Sequential changes to an antibody Fv against an HRDC domain-containing protein

The target was an HRDC domain-containing protein from Chryseobacterium, and the binder was an antibody Fv made of one heavy and one light variable domain. Every structure discussed here, and every statement about binding, was computed from modelled complexes of the two partners; nothing was measured. Residues are numbered sequentially along each chain.

Target sequence: MMKIKVLQIRISERFQHPDECLVNDFLDRHEIIQMNAKLIEDETNYWSILIYYKNKSASTVPQKFFVASEKELSEDEKLIFSELRKWRMSKSKDLRLMPFMICHNTHLFSIAKYKPQTAEELLHIKGFNESKIKKYGLEIIEVLQNV

Starting design, heavy then light chain: VH: QVQLQQSDAELVKPGASVKISCKASGYTYTFVKFHWVKQKPEQGLEWIGYINLENGETKYNEKFKGKATLTADKSSSTAYMQLNSLTSEDSAVYFCKMGNIAYWGQGTTLTVSS VL: DIVMTQSQKFMSTSLGNRVSVTCKASQNIRGLLAWFQQKPGQSPKTLIYSARWQYSGVPDRFTGSGSGTDFTLTINNVQSEDLAEYFCQQNLQLPLTFGGGTKLEIK

This is the structural model for those sequences.
Amino acid sequence: MMKIKVLQIRISERFQHPDECLVNDFLDRHEIIQMNAKLIEDETNYWSILIYYKNKSASTVPQKFFVASEKELSEDEKLIFSELRKWRMSKSKDLRLMPFMICHNTHLFSIAKYKPQTAEELLHIKGFNESKIKKYGLEIIEVLQNV
Amino acid sequence: QVQLQQSDAELVKPGASVKISCKASGYTYTFVKFHWVKQKPEQGLEWIGYINLENGETKYNEKFKGKATLTADKSSSTAYMQLNSLTSEDSAVYFCKMGNIAYWGQGTTLTVSS
Amino acid sequence: DIVMTQSQKFMSTSLGNRVSVTCKASQNIRGLLAWFQQKPGQSPKTLIYSARWQYSGVPDRFTGSGSGTDFTLTINNVQSEDLAEYFCQQNLQLPLTFGGGTKLEIK
Repeated sequence: MMKIKVLQIRISERFQHPDECLVNDFLDRHEIIQMNAKLIEDETNYWSILIYYKNKSASTVPQKFFVASEKELSEDEKLIFSELRKWRMSKSKDLRLMPFMICHNTHLFSIAKYKPQTAEELLHIKGFNESKIKKYGLEIIEVLQNV
Repeated sequence: QVQLQQSDAELVKPGASVKISCKASGYTYTFVKFHWVKQKPEQGLEWIGYINLENGETKYNEKFKGKATLTADKSSSTAYMQLNSLTSEDSAVYFCKMGNIAYWGQGTTLTVSS
Repeated sequence: DIVMTQSQKFMSTSLGNRVSVTCKASQNIRGLLAWFQQKPGQSPKTLIYSARWQYSGVPDRFTGSGSGTDFTLTINNVQSEDLAEYFCQQNLQLPLTFGGGTKLEIK
């Protein structure tokens, strides 16, 4: 079923890159039928982008598992997230890093809902690659197996 | 770095009981399950059970029900295993481990000798 | 109970060679397989978890492979310090079970 979205890309050093990222994320997540763009002059000039789209069918493009918000977690999954947060805090203190340098909250939400059993399954989580798994994979799997 | 320090080797007589300890240190996050494993020469490794330090929950291998009793002290991050009615078959090295895979203690040798 | 079988109890090799230690599970364990090294008089040390992932600090010459029921630990460029016993363990379900071990001798 065809749908419509309007997005903008503000033309400024501060906002243009973040706005482009949001638009590109939308384009990546949907099947695009048509796009129209118009330059709008205002205090900050911007591109107004009208997008005609469909939701992607069960797709030829692999999508990584992603949970954006704690609100998407059940009560049991929130308990898992709480244990993962405790682990991340401890790890950050041990390595003398900020917690987000270990991994983001969205990684932990995604892990808590997906419940990977092996390090290989962490590759299905958006934002996890082999480097991050080599650093933290065993500990994450052990947290999940000991909740 | 997590360190698991087990109590010293024990030499005991048949029929006695012994209590082996395993203390975790050096890491602020402790996986909540402490496992115990028995190793005899030529017989390999056998899982005894675990205790959850947070809530005291235990799970035992059927082979060790009645032989082993697992307890814990959460405030000291210490797990304990008591072995009852000792026989020569209980002579072994006993390991604690934190988590299913990671972090082994140094082992405690138990010798049961008449 | 899941039975873990290491059919090779002893292996002998020369420095620099490649050796493979095998482990077979009595049922599909979905890659929930770990490998441990135990040197004489020491506790086991984790080498590989989740079938193929090296634990921190493990030399690259230790690799794991396999899935389902058949698993292999491969030691490339064998060094003198690799004299040890090697065990597999499944962690899919309780009771946790171990292979019988494979003792590696180096000529």

In its modelled pose, the starting design lay across a largely helical face of the target. The first heavy-chain loop, CDR-H1, ran along one side, where heavy Tyr29 hydrogen-bonded to target Glu83 and packed against Lys86, Trp87 and Val143. In CDR-H3, heavy Asn100 and Ile101 made backbone hydrogen bonds to target Glu142, and Ile101 also rested on Leu138. The light chain covered the other side. Light Trp53 sat among target Ala119, Glu120, Leu123, Glu130 and Ile133, light Arg52 formed salt bridges with Glu120 and Glu130, and light Tyr49 lay over Ala119, Gly137 and Leu138. Each trial below started from the working design, meaning the best design up to that point.

The first trial made the light-chain change W53F, in CDR-L2. W53F was predicted to weaken binding to the target by a wide margin. Trp53 had packed on target Ala119, Glu120, Leu123, Glu130 and Ile133 and hydrogen-bonded to Glu120. With Phe53 the model gave no trustworthy placement, so no new contacts could be read. Phenylalanine is smaller and has no polar group with which to keep the hydrogen bond, which probably contributed. The starting design remained the working design.

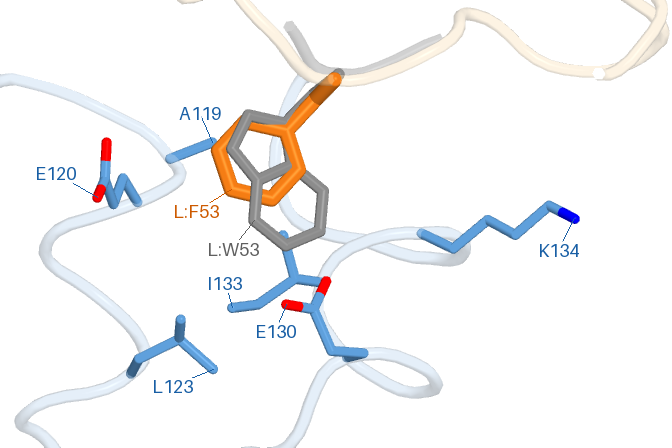
Light W53F, with the old side chain in gray, the new one in orange, and target residues including Glu120, Leu123 and Ile133 in blue. The close-ups each come from a single predicted structure, whose polar contacts are dashed; the text counts only contacts that most of the models share.

The second trial combined two heavy-chain changes in CDR-H1, Y29F/F31Y. Bearing these substitutions, the binder was predicted to bind the target far less strongly. Tyr29 had hydrogen-bonded to target Glu83 and packed on Lys86, Trp87 and Val143, while Phe31 had packed on Glu142. The variant's pose was too uncertain to show what replaced them. One change removed a hydroxyl and the other added one, and the loss could not be assigned to either. The working design was unchanged.

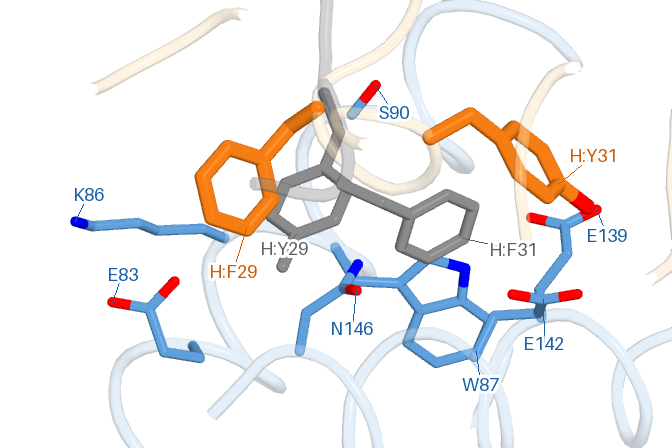
Heavy Y29F/F31Y, drawn with target residues including Glu83, Lys86, Trp87 and Glu142.

The third trial changed heavy Tyr29 alone, as Y29Q. The way I see it, Y29Q was a predicted gain for binding, and a plain one. Gln29 still packed on target Trp87 and Val143, but the tyrosine's hydrogen bond to Glu83 and its packing on Lys86 were gone. Fewer contacts at this position do not explain an improvement, and the cause was left open. Y29Q was carried forward into the working design.

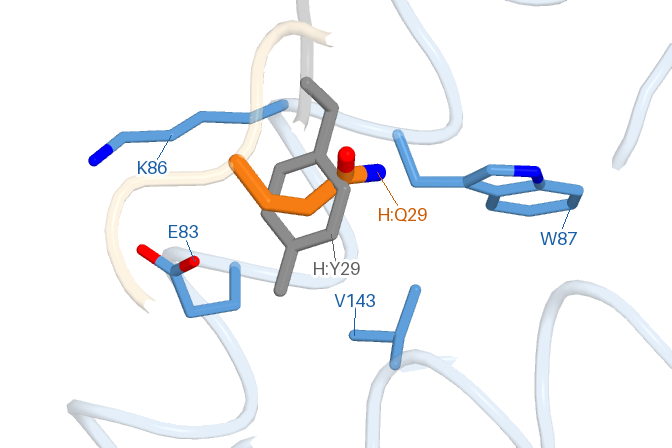
Heavy Y29Q, with the old binder laid onto the new pose and target Glu83, Lys86, Trp87 and Val143 drawn.

The fourth trial replaced two neighbours in light CDR-L2, R52Y/W53Y. R52Y/W53Y was predicted to weaken binding to the target severely. Arg52 had held a salt bridge with target Glu120, and Tyr52 only brushed that residue. Tyr53 kept the packing on Ala119, Glu120 and Ile133 but lost that on Leu123 and Glu130, along with the hydrogen bond to Glu120. Away from the changes, heavy Phe31 lost its contact with Leu79. An uncharged tyrosine cannot replace arginine's salt bridge, a likely part of the cost, although the two changes were not separated. Neither was kept.

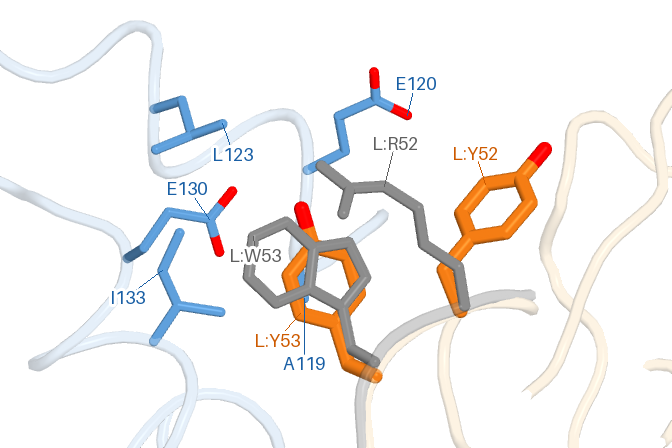
Light R52Y/W53Y, drawn with target Ala119, Glu120, Leu123, Glu130 and Ile133.

The fifth trial joined heavy F31Y, in CDR-H1, to light Y49R, at a framework position beside CDR-L2. Bearing F31Y/Y49R, the binder was predicted to bind the target much less strongly. In the working design, Phe31 packed on target Leu79, Glu83, Asn146 and Val147 and made a backbone hydrogen bond to Glu83. Tyr49 packed on Ala119, Gly137, Leu138 and Ile141, and its side chain hydrogen-bonded to the backbone of Ile133 and Leu138. The variant could not be placed reliably. Arginine would put a charge against a mostly nonpolar patch, which may have hurt, but F31Y was present too. The working design stood.

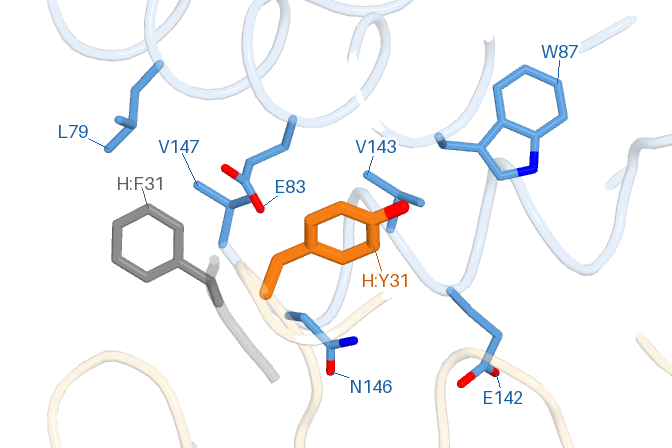
Heavy F31Y, laid onto the earlier design's pose, with target residues including Leu79, Glu83, Asn146 and Val147.

The sixth trial made the single heavy-chain change T30W, also in CDR-H1. The way I see it, T30W was a large predicted loss for binding. Thr30 had made a backbone hydrogen bond to target Glu83, and its side chain had hydrogen-bonded to Glu83 and Lys86. No dependable pose emerged for Trp30. The simplest inference is one of size: tryptophan is far bulkier than threonine in a spot already close to the target. Thr30 was retained.

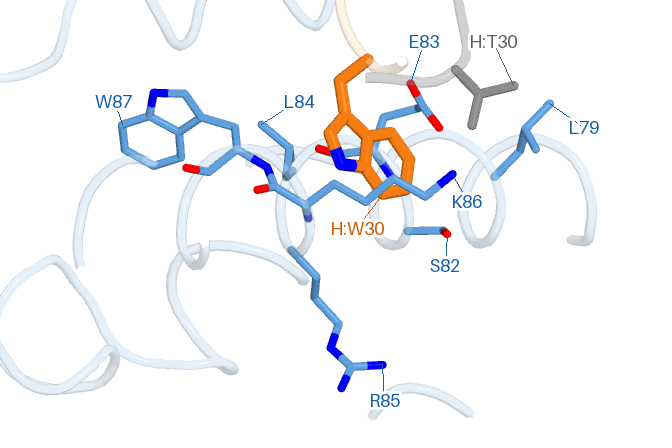
Heavy T30W, laid onto the earlier design's pose, with target residues including Glu83, Lys86 and Trp87.

The seventh trial changed a small residue in CDR-H3, heavy A102H. A102H was predicted to weaken binding to the target greatly. Ala102 had packed on target Leu138, a nonpolar residue. The model did not settle on a position for His102, so its contacts remain unknown. Histidine is both larger and more polar than alanine, and either property could have counted against it beside a leucine. Ala102 stayed in the working design.

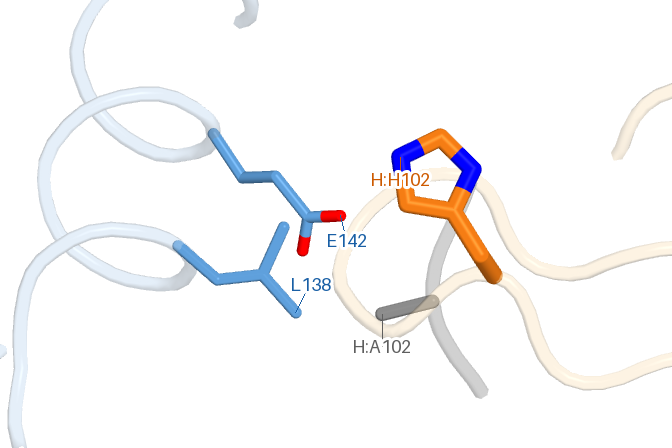
Heavy A102H, drawn with target Leu138 and Glu142.

The eighth trial returned to CDR-H1 with the heavy-chain pair Q29L/F31Y. Bearing Q29L/F31Y, the binder was predicted to bind the target far less strongly. Gln29 had packed on target Trp87 and Val143, and Phe31 on Leu79, Glu83, Asn146 and Val147, with a backbone hydrogen bond to Glu83. The new pose was not reliable enough to compare. Leucine removed a polar side chain while tyrosine introduced a hydroxyl, and the trial could not tell which mattered. The working design kept Gln29 and Phe31.

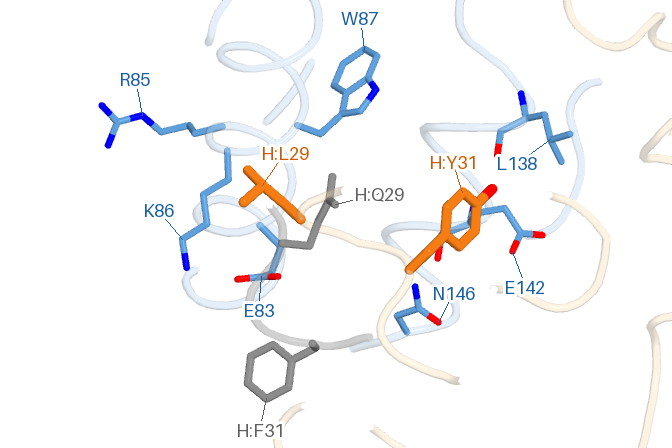
Heavy Q29L/F31Y, laid onto the earlier design's pose, with target residues including Glu83, Trp87 and Glu142.

The ninth trial paired heavy N100F, in CDR-H3, with light N91Q, in CDR-L3. The way I see it, N100F/N91Q was a predicted gain for binding, again a plain one. Phe100 kept the backbone hydrogen bond to target Glu142 and the packing on Gln145, but lost asparagine's side-chain hydrogen bond to Gln145. Light Asn91 had made only slight contact with Gln145, and Gln91 made none that lasted. Elsewhere, heavy Gln29 gained hydrogen bonds to the side chain and backbone of Glu83, and Ile101 gained packing on Glu142. In exchange, Thr28 lost a hydrogen bond to the backbone of Lys86, Gln29 its packing on Val143, and Ala102 its packing on Leu138. The new bonds to Glu83 may have helped, but the gain belongs to the pair. Both changes were carried forward.

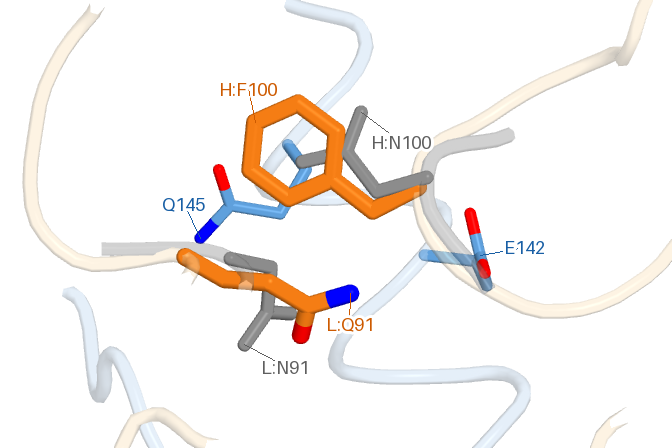
Heavy N100F and light N91Q, drawn with target Glu142 and Gln145.

The tenth trial made the single change V32N in heavy CDR-H1. V32N was predicted to weaken binding to the target by a large margin. Both Val32 and Asn32 made only slight contact with target Asn146, so the position itself explains little. Around it, Thr30 gained a backbone hydrogen bond to Asn146 and Phe31 packed on Glu142, while Thr28 lost its packing on Ser90 and Gln29 its hydrogen bonds to Glu83. Those lost bonds may be part of the reason. Val32 was kept.

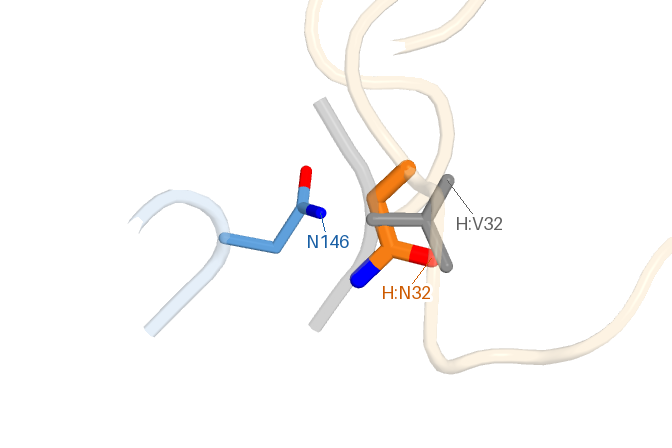
Heavy V32N, drawn with target Asn146.

The eleventh trial combined heavy K33V, in CDR-H1, with heavy I101L, in CDR-H3. Bearing K33V/I101L, the binder was predicted to bind the target far less strongly. The side chain of Lys33 had hydrogen-bonded to the backbone of target Gln145, and the residue had also packed on Asn146 and made a backbone hydrogen bond to it. Ile101 had packed on Leu138 and Glu142, with a backbone hydrogen bond to Glu142. No firm pose was available for the variant. Valine's side chain cannot hydrogen-bond, which makes it a plausible contributor, but the pair was never split. The working design was unchanged.

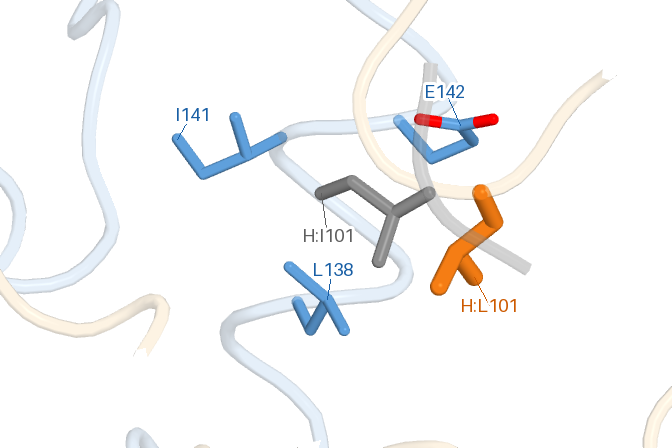
Heavy I101L, drawn with target Leu138, Ile141 and Glu142.

The twelfth trial changed two positions in light CDR-L2, S50I/R52Y. The way I see it, S50I/R52Y was a heavy predicted loss for binding. Ser50 had packed on target Thr118 and Ala119, and its side chain had hydrogen-bonded to the backbone of Ala119. Arg52 had held salt bridges with Glu120 and Glu130. The variant's placement was uncertain. Isoleucine cannot make serine's hydrogen bond, nor tyrosine arginine's salt bridges, so either change could have been costly. Both original residues remained.

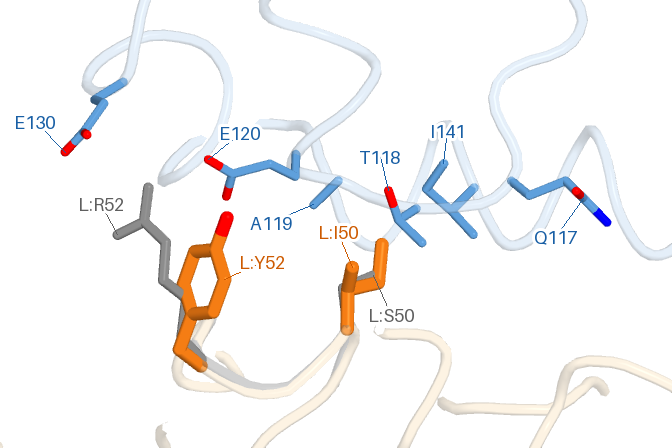
Light S50I/R52Y, laid onto the earlier design's pose, with target residues including Thr118, Ala119, Glu120 and Glu130.

The thirteenth trial made the light-chain change R30N, in CDR-L1. R30N was predicted to leave binding to the target about unchanged. Arg30 had hydrogen-bonded to target Gln117, and Asn30 made only faint contact with Thr118. The inference is that this hydrogen bond carried little weight in the prediction. With no improvement to carry forward, Arg30 stayed in the working design.

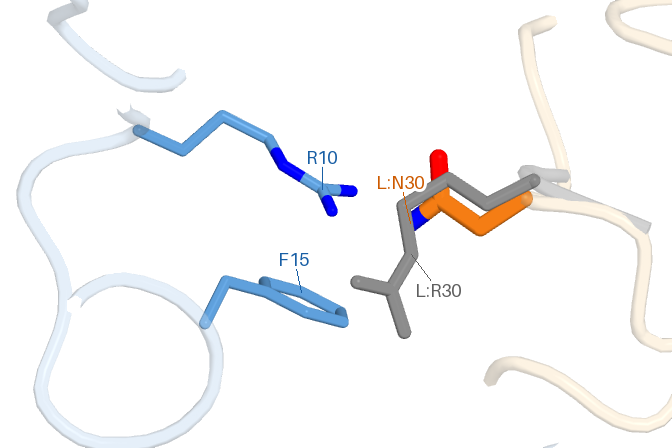
Light R30N, with the old binder laid onto the new pose and target Arg10 and Phe15 drawn.

The fourteenth trial paired heavy N52E, in CDR-H2, with light L32N, in CDR-L1. Bearing N52E/L32N, the binder was predicted to bind the target more strongly, by a plain margin. Residue 52 of the heavy chain touched target Asn146 only slightly before and after. Light Leu32 had packed on Gln117 and Thr118, and Asn32 kept only Gln117. These contacts do not account for the gain, nor do they show which change supplied it. Both entered the working design.

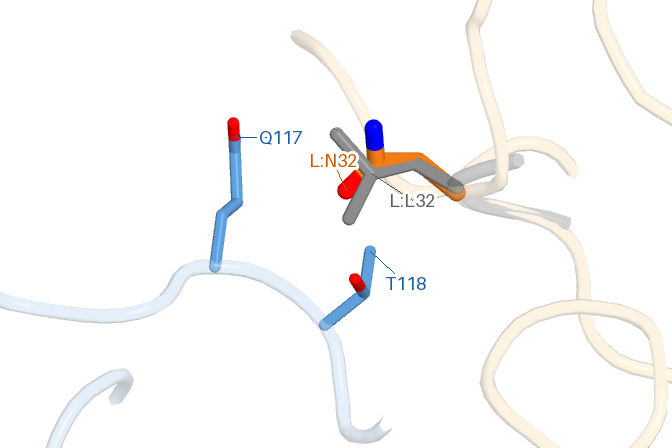
Light L32N, drawn with target Gln117 and Thr118.

The fifteenth trial joined heavy G99Y, in CDR-H3, to light N32K, in CDR-L1. The way I see it, G99Y/N32K was a large predicted loss for binding. Gly99 had made slight contact with target Glu142 and Asn146, and Tyr99 packed on both. Lys32 still packed on Gln117, as Asn32 had. Light Tyr49 gained a hydrogen bond to the backbone of Ile133, but light Arg30 lost its bond to Gln117. The added contact did not bring stronger predicted binding, and the contacts do not say why. Neither change was kept.

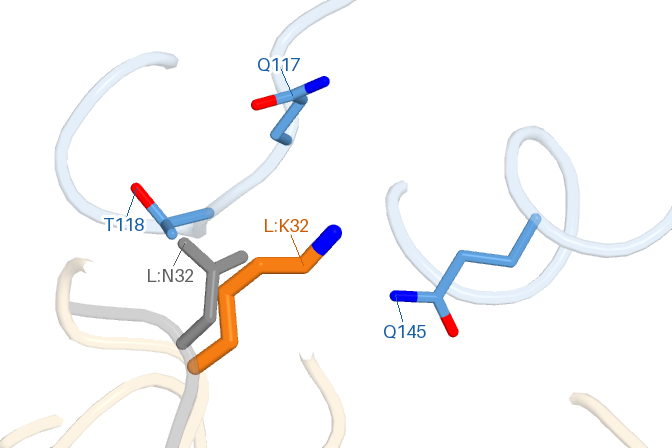
Light N32K, drawn with target Gln117, Thr118 and Gln145.

The best design overall was therefore the one reached in the fourteenth trial. It carried heavy Y29Q, N52E and N100F with light L32N and N91Q, and was predicted to bind far more strongly than the starting design.

Final design, heavy then light chain: VH: QVQLQQSDAELVKPGASVKISCKASGYTQTFVKFHWVKQKPEQGLEWIGYIELENGETKYNEKFKGKATLTADKSSSTAYMQLNSLTSEDSAVYFCKMGFIAYWGQGTTLTVSS VL: DIVMTQSQKFMSTSLGNRVSVTCKASQNIRGNLAWFQQKPGQSPKTLIYSARWQYSGVPDRFTGSGSGTDFTLTINNVQSEDLAEYFCQQQLQLPLTFGGGTKLEIK

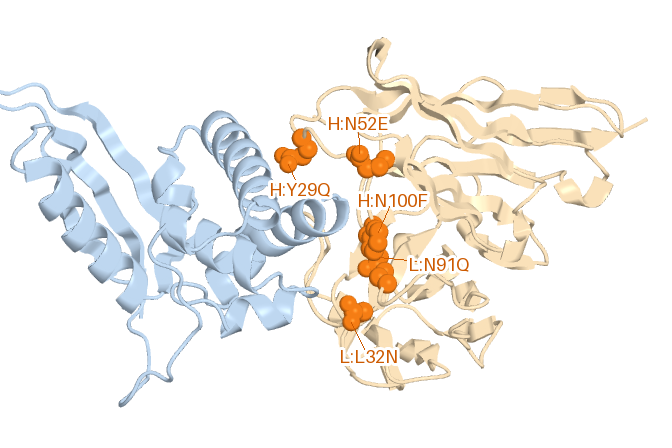
The whole final complex, with the target in pale blue, the binder in pale orange, and the side chains that differ from the start as orange spheres.

Taken together, the predictions favour a binder that meets the target's glutamates with polar or positive groups and its nonpolar patch with well-fitted side chains. On the light chain, position 53 called for tryptophan: phenylalanine failed alone, and tyrosine failed alongside R52Y. Arginine at 52 suited Glu120 and Glu130, and small, polar serine at 50 suited the backbone of Ala119, though neither was tested alone. Tyrosine at 49 served the patch around Leu138, with arginine there doubtful. Position 30 was tolerant.

On the heavy chain, the predictions favour glutamine at 29, threonine at 30, valine at 32 and alanine at 102, each supported by a single change. Phenylalanine at 31 looks worth keeping, since every trial with tyrosine there lost, though always in company. Lysine at 33 and isoleucine at 101 are best left together until they are tested apart. Phenylalanine at 100 and glutamate at 52 came with gains shared with light-chain changes. What to avoid is bulk at heavy 30 or 102, loss of charge at light 52, and the assumption that more contact means stronger predicted binding.